Scientist: How does a binder cover exposed hydrophobic side chains while accommodating the charged ones around them? That is the problem at this site on a bacterial deaminase.

The target sequence is: MMSRLSWDEYFMTIAYQVATRATCDRKHVGAVIVRDKTVLSTGYNGSIRGLGHCDDEGHLMEDGHCVRTVHAEANAIVQAAKNGVGIDGASIYVTASPCWGCFRLIANSGITQIAFGEFYRDPRIFEYSERIGIELLDLQHVKPVTT

The starting minibinder is: SVVEEIKEILKEMSRKVKADKEFLKLFVRVARLVALRALKEGVSEEKLRRKFKIFQKFYGMESEEVKKYIEKLIKVASKGVEELKKQ

A model of the two together, with the target as the first chain:
Amino acid sequence: MMSRLSWDEYFMTIAYQVATRATCDRKHVGAVIVRDKTVLSTGYNGSIRGLGHCDDEGHLMEDGHCVRTVHAEANAIVQAAKNGVGIDGASIYVTASPCWGCFRLIANSGITQIAFGEFYRDPRIFEYSERIGIELLDLQHVKPVTT
Amino acid sequence: SVVEEIKEILKEMSRKVKADKEFLKLFVRVARLVALRALKEGVSEEKLRRKFKIFQKFYGMESEEVKKYIEKLIKVASKGVEELKKQ
Repeated sequence: MMSRLSWDEYFMTIAYQVATRATCDRKHVGAVIVRDKTVLSTGYNGSIRGLGHCDDEGHLMEDGHCVRTVHAEANAIVQAAKNGVGIDGASIYVTASPCWGCFRLIANSGITQIAFGEFYRDPRIFEYSERIGIELLDLQHVKPVTT
Repeated sequence: SVVEEIKEILKEMSRKVKADKEFLKLFVRVARLVALRALKEGVSEEKLRRKFKIFQKFYGMESEEVKKYIEKLIKVASKGVEELKKQ
């Protein structure tokens, strides 16, 4: 029998499961927005609504990045907005640390904690999270559940 | 003052630590922000240690040399926080 997961481990594991739906063959990222131990929204990186998947139609690249897909964090935030779910004061659990673009969306959405699995070094995220009071939680020890 | 002690610790670390120059410069800038903000907001020593552990890992600043300077910084900042709480 598995040990009972901590809440942070539980939500990061959910984010990894969400990532399994990602449609971009370059990276599978999942995100879960949580408040009061309740999942408010989820998102994975995928194509703009109405477009085909990158696996089927190829990547649209700008400056070395695929811009055809919407990042998991952005999709989770947008889904909350579509469903009329307030996320102010929530935490976001993301399987890869956010890019600068997604960090800005997270900050202005009222999210106050970013928990992440995989680490990418972007000094802007660490400096600005400290400056504006967003807490960072390192969950790199949490791995996807395998079968 | 506690602020000046913090600045002196960081200046010495920046000067003496053998590490990647650009990452050390960025780490020192964040360390200053973290320490000064701890004074302003009354951050506990335990929370301060957890925050520095994360930042040291992310900037690749985990050498024993850096740990010595960060320990000094945490002690000075935490002493300052305790003094301010007595006002």

Colleague: Every structure and effect here is predicted, and none comes from measurement. Residues numbered up to 87 are the binder's; higher numbers are the target's. Each step is compared with the baseline, the best design so far.

Scientist: What's L26M+K51E likely to do to binding?

Colleague: Likely diminish it. L26 in helix 2 rests against P123, and K51 in helix 3 forms a salt bridge with E130. The variant cannot be placed reliably. Repulsion between E51 and E130 is plausible, though L26M may contribute.

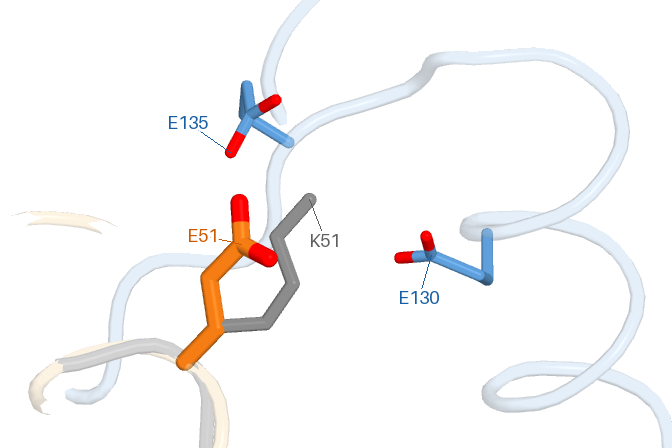
K51E overlaid on the baseline pose near E130 and E135, with the old side chain gray, the new orange and target residues blue. Each close-up shows one of several predicted models, with close polar atoms joined by dashes; only those that persist from model to model count as bonds in the text.

Scientist: Is binding worse or better with L33H+F58L?

Colleague: Worse, by prediction. L33 in helix 2 only grazes the target, but F58 in helix 3 lies against F116, F119, F126 and D138. No dependable pose emerges. Leucine may fill that aromatic patch poorly, or histidine may be unwelcome.

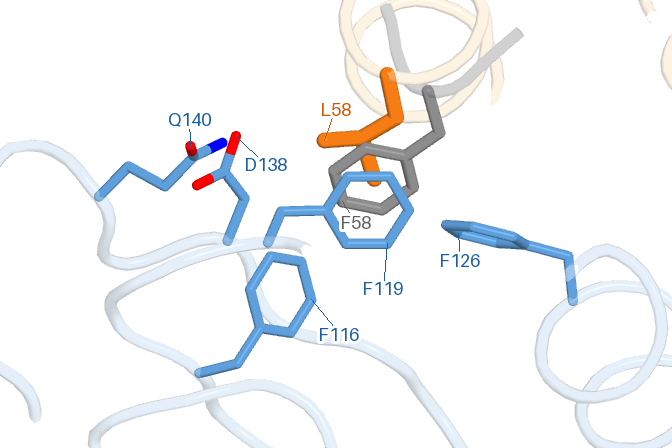
F58L beside target F116, F119, F126 and D138.

Scientist: How does F58M look for binding?

Colleague: Unremarkable, with predicted binding about unchanged. Methionine keeps the contacts with all three phenylalanines, losing the D138 contact and a backbone hydrogen bond to R121. A flexible hydrophobic chain apparently can replace the ring. The baseline stays.

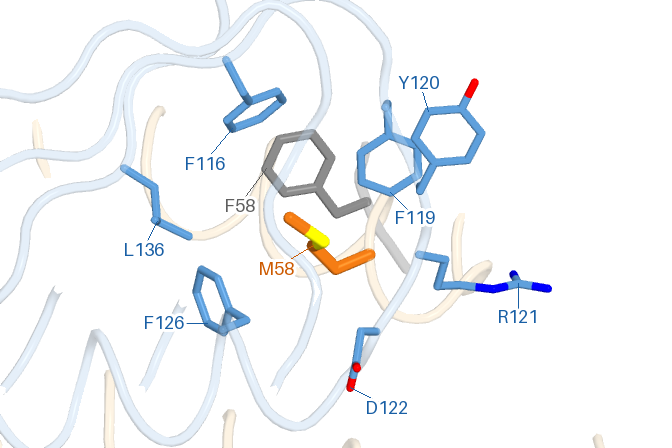
F58M beside target F116, F119, R121 and F126.

Scientist: Claim: K51H+G60Y binds better than the baseline. Agree or disagree?

Colleague: Disagree; it is expected to bind worse, and its placement is uncertain. Mostly neutral histidine would be a poor partner for E130, while tyrosine may crowd the loop where G60 brushes R121.

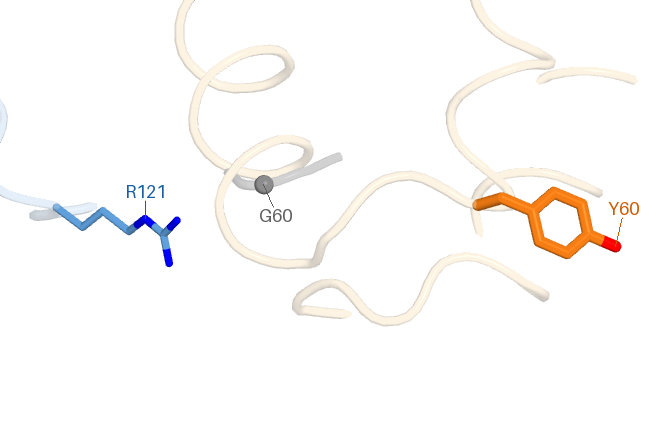
G60Y overlaid on the baseline pose near target R121.

Scientist: Does R37Y+F55V bind more tightly than the baseline?

Colleague: No, less tightly in the model. R37 in helix 2 holds E130 through a salt bridge and a hydrogen bond to its backbone, while F55 touches F126. With no trustworthy pose, I can only suspect the lost charge and bulk.

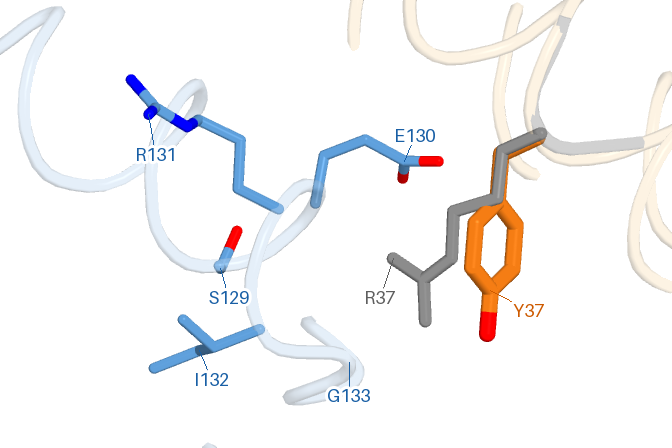
R37Y overlaid on the baseline pose near target E130 and R131.

Scientist: Sort R37Y+G60Y into stronger binder, weaker binder or no change.

Colleague: A weaker binder, as computed, with its position unresolved. Tyrosine cannot replace R37's charge at E130, but the added bulk near R121 could also be responsible.

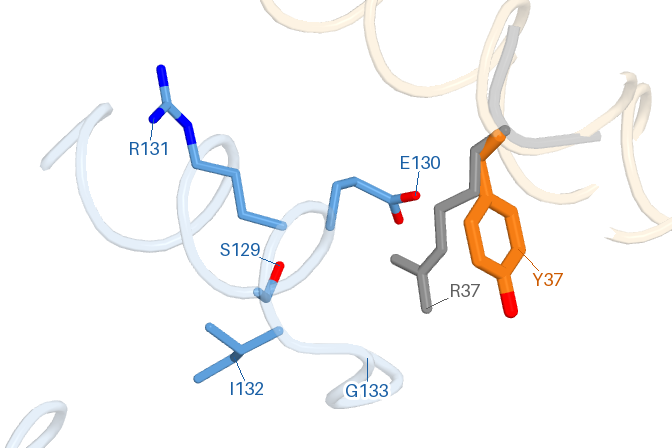
R37Y beside target S129, E130 and R131.

Scientist: What's K18E+R32K likely to do?

Colleague: Likely nothing much. Neither loop position 18 nor position 32 in helix 2 touches the target consistently, before or after. The starting design remains the baseline.

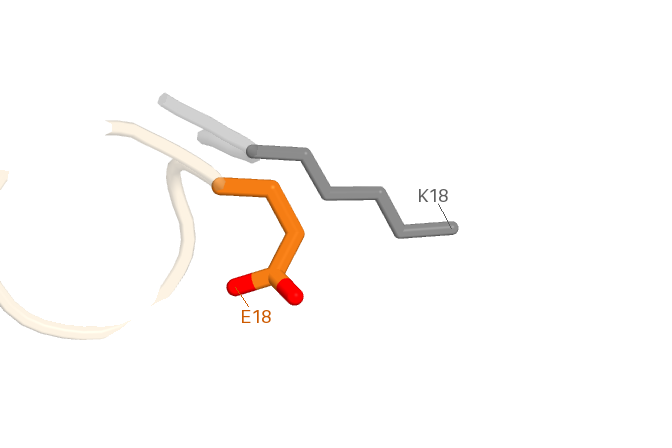
K18E, with no target residue close enough to draw.

Scientist: Is binding worse or better with F55M+F58M?

Colleague: Far better, by prediction, and this becomes the baseline. M55 retains F126, while M58 meets F119, D122 and F126. V30, V34 and I54 now reach F126 too, although L26 leaves P123. Since F58M alone changes little, F55M appears decisive, by itself or in combination. Its flexibility may let both helices close around F126.

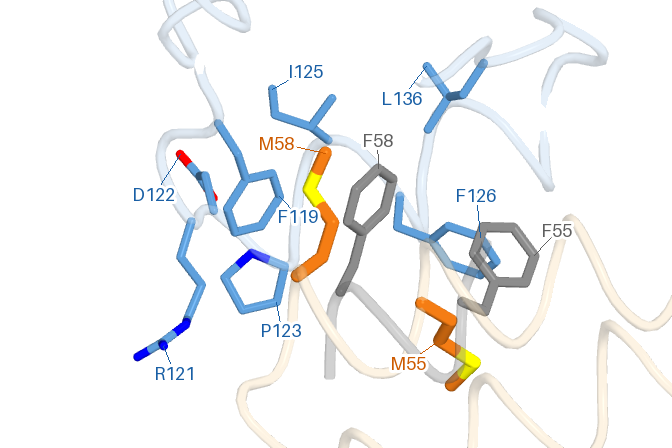
F55M+F58M beside target F119, D122 and F126.

Scientist: How does K57V look?

Colleague: Poor; modelled binding deteriorates. Valine in helix 3 still touches F119 but loses lysine's salt bridge with D138 and the backbone hydrogen bond to R121. The bridge from K47 to E135 also goes. Hydrophobic contact alone seems insufficient here.

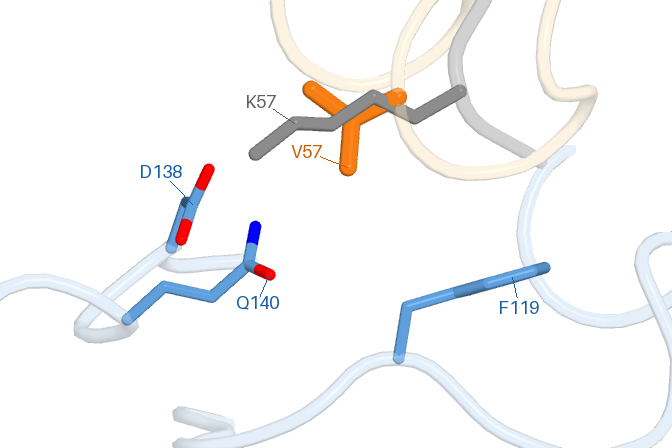
K57V beside target F119, D138 and Q140.

Scientist: Claim: K51R+Y59S is a better binder. Agree?

Colleague: Disagree; it is predicted to bind far worse. Despite its charge, R51 only skims E130. At position 59 in helix 3, serine gives up the ring's contacts with P123 and F126. K47 loses E135 and K57 loses R121, and new contacts from L26 and R37 apparently cannot compensate.

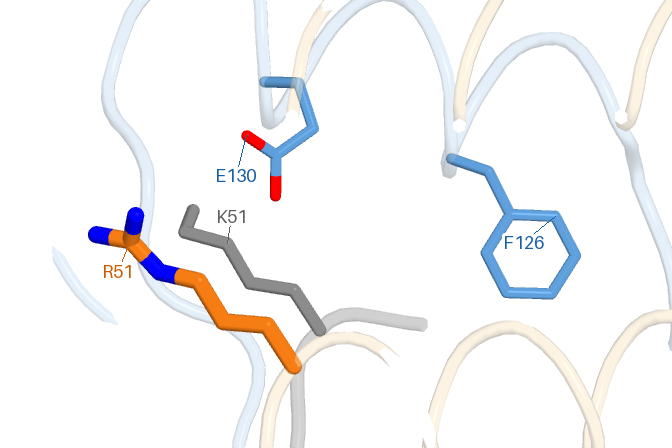
K51R beside target F126 and E130.

Scientist: Does Q56R+Y59F bind more tightly?

Colleague: Yes, more tightly in the model, so both mutations carry forward. F59 keeps P123 and F126, suggesting the hydroxyl is dispensable. M58 gains L136 and a hydrogen bond between its backbone and D122's, while K57 loses its bond to R121. Position 56 in helix 3 has no lasting contact either way, but arginine could suit this acidic surface, so the credit is unresolved.

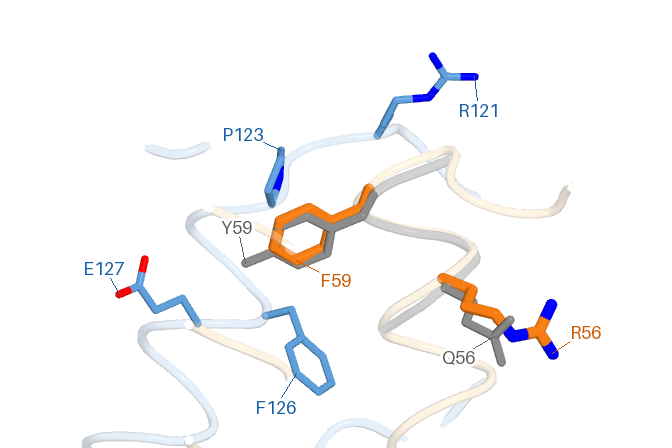
Q56R+Y59F with target R121, P123, F126 and E127.

Scientist: Which bin for R29H+R37L: stronger, weaker or unchanged?

Colleague: Much weaker, as computed. These helix 2 arginines pair with E127 and E130 respectively, and the variant finds no convincing pose. Losing both positive charges is the probable cause.

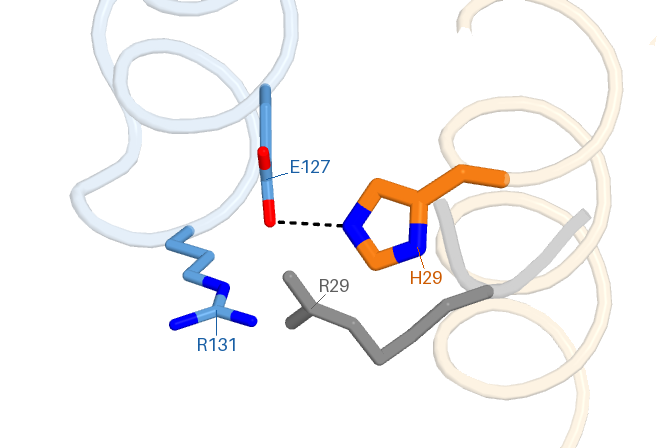
R29H beside target E127 and R131.

Scientist: What's R29E+M58E likely to do?

Colleague: Likely diminish binding greatly. The new arrangement is uncertain, but E29 would face the like charge of E127. E58 would put a carboxylate where methionine nestles among F116, F119, I125, F126 and L136, and burying charge is costly.

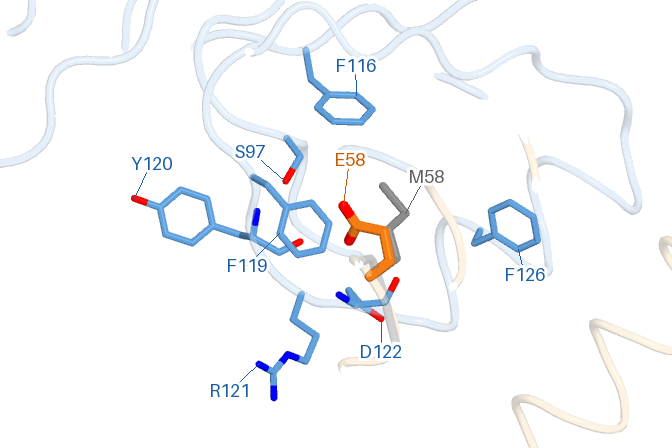
M58E overlaid on the baseline pose near target F116, F119 and F126.

Scientist: Is binding worse or better with F23I?

Colleague: Neither; the prediction is about the same. F23 in helix 2 touches P123 and isoleucine does not steadily do so, suggesting that contact adds little. The baseline keeps F23.

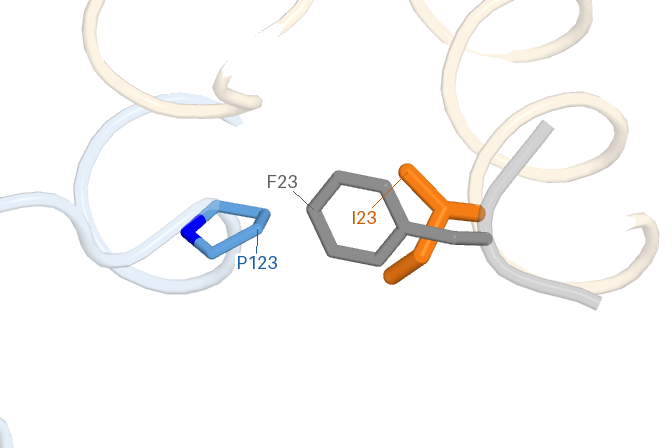
F23I beside target P123.

Scientist: How does L33Y+K57S look?

Colleague: Poor; predicted binding declines. Y33 keeps leucine's E130 contact and adds R131, and K51 settles against E130. S57 still touches F119 but has no bridge to D138. That echoes K57V, though tyrosine's share is unknown.

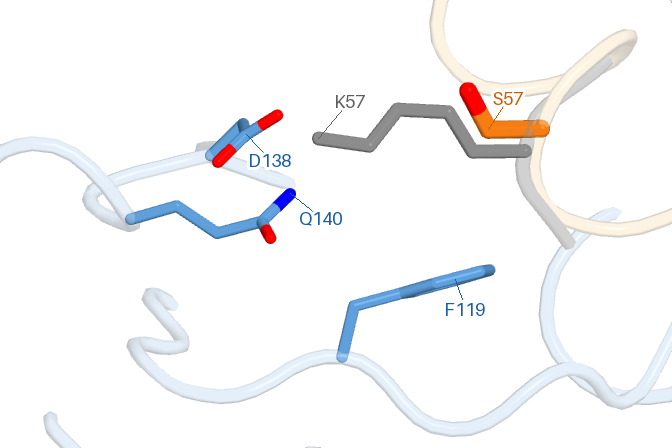
K57S beside target F119, D138 and Q140.

Scientist: Claim: S14E binds better than the baseline. Agree?

Colleague: Agree, it is computed to bind better, and it joins the baseline. Neither serine nor glutamate at this helix 1 position holds onto the target, so contacts do not explain the gain.

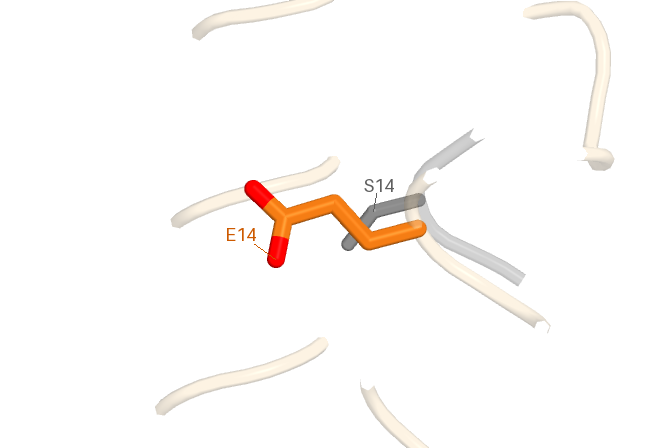
S14E, with no target residue close enough to draw.

Scientist: Does K51I+M58S bind more tightly?

Colleague: No, far less tightly by prediction, with no reliable placement. Isoleucine cannot form a salt bridge with E130, and small, polar serine would leave methionine's hydrophobic patch uncovered. Either could account for it.

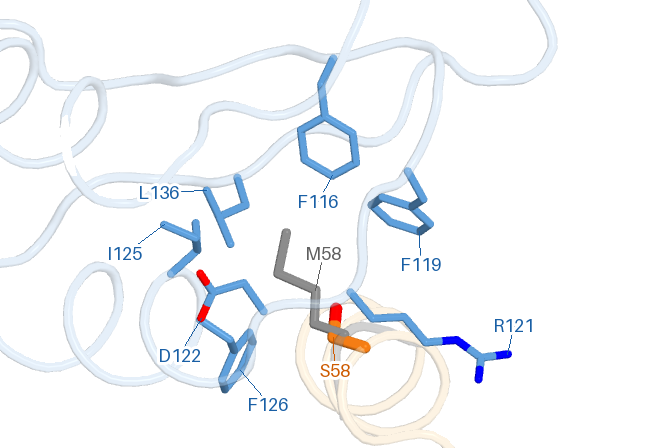
M58S overlaid on the baseline pose near target F116, F119, I125, F126 and L136.

Scientist: Sort R37W: stronger, weaker or no change?

Colleague: Much weaker, in the model. Arginine bridges to E130, whereas the tryptophan variant has no well-defined pose. This mutation isolates position 37, though it cannot separate lost charge from added bulk.

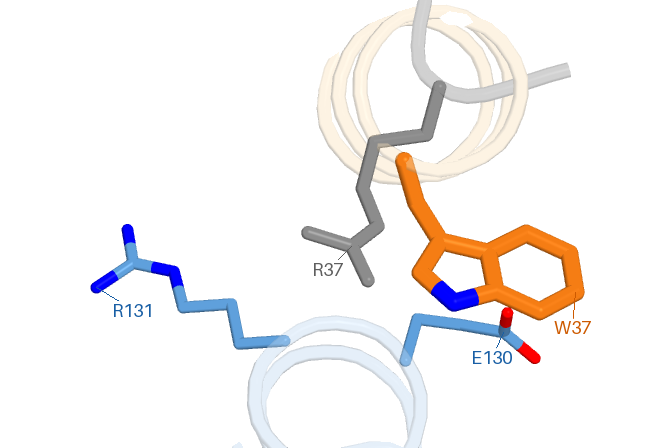
R37W beside target E130 and R131.

Scientist: What's L26S likely to do?

Colleague: Likely diminish binding. Leucine lightly brushes P123 and E127, and serine only E127. So small a contact change explains little; serine may also support helix 2 less well.

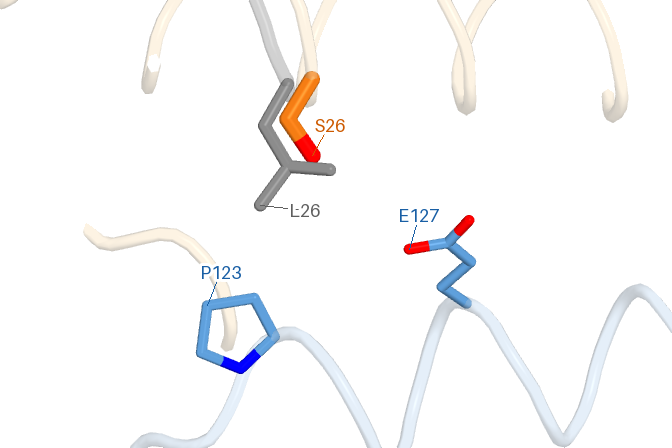
L26S beside target P123 and E127.

Scientist: Which design is best overall?

Colleague: The one carrying S14E+F55M+Q56R+F58M+Y59F. It is predicted to bind far better than the start, with a confidently modelled interface.

Its sequence is: SVVEEIKEILKEMERKVKADKEFLKLFVRVARLVALRALKEGVSEEKLRRKFKIMRKMFGMESEEVKKYIEKLIKVASKGVEELKKQ

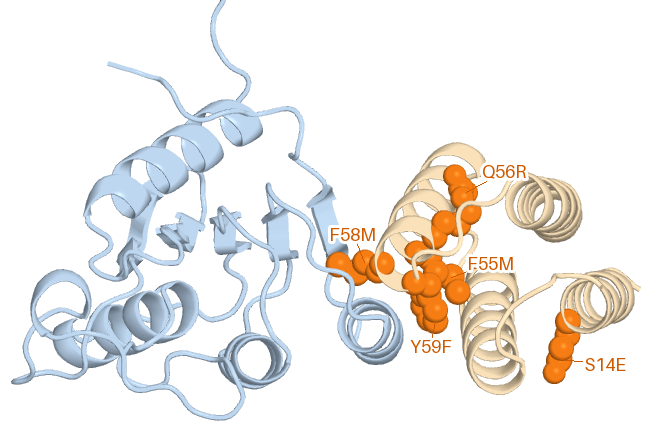
The final complex, with the target pale blue, the binder pale orange and side chains that differ from the start as orange spheres.

Scientist: So what does this target want from a binder?

Colleague: The predictions favor a hydrophobic center around target F126, built from binder V30, V34, I54, M55, M58 and F59. Flexible methionines suit 55 and 58 together, with M58 reaching across to F116, F119, I125 and L136. An aromatic ring at 59 covers P123.

Around that center, they favor positive side chains facing the target's acids: R29 with E127, R37 and K51 with E130, K47 with E135, and K57 with D138. Single mutations support R37 and K57 most directly, along with leucine at 26 and, away from the interface, glutamate at 14.

They disfavor removing or reversing the charges at 29, 37, 51 and 57. Serine or glutamate at 58, serine at 59 and even arginine at 51 also look best avoided, although that evidence comes only from paired mutations.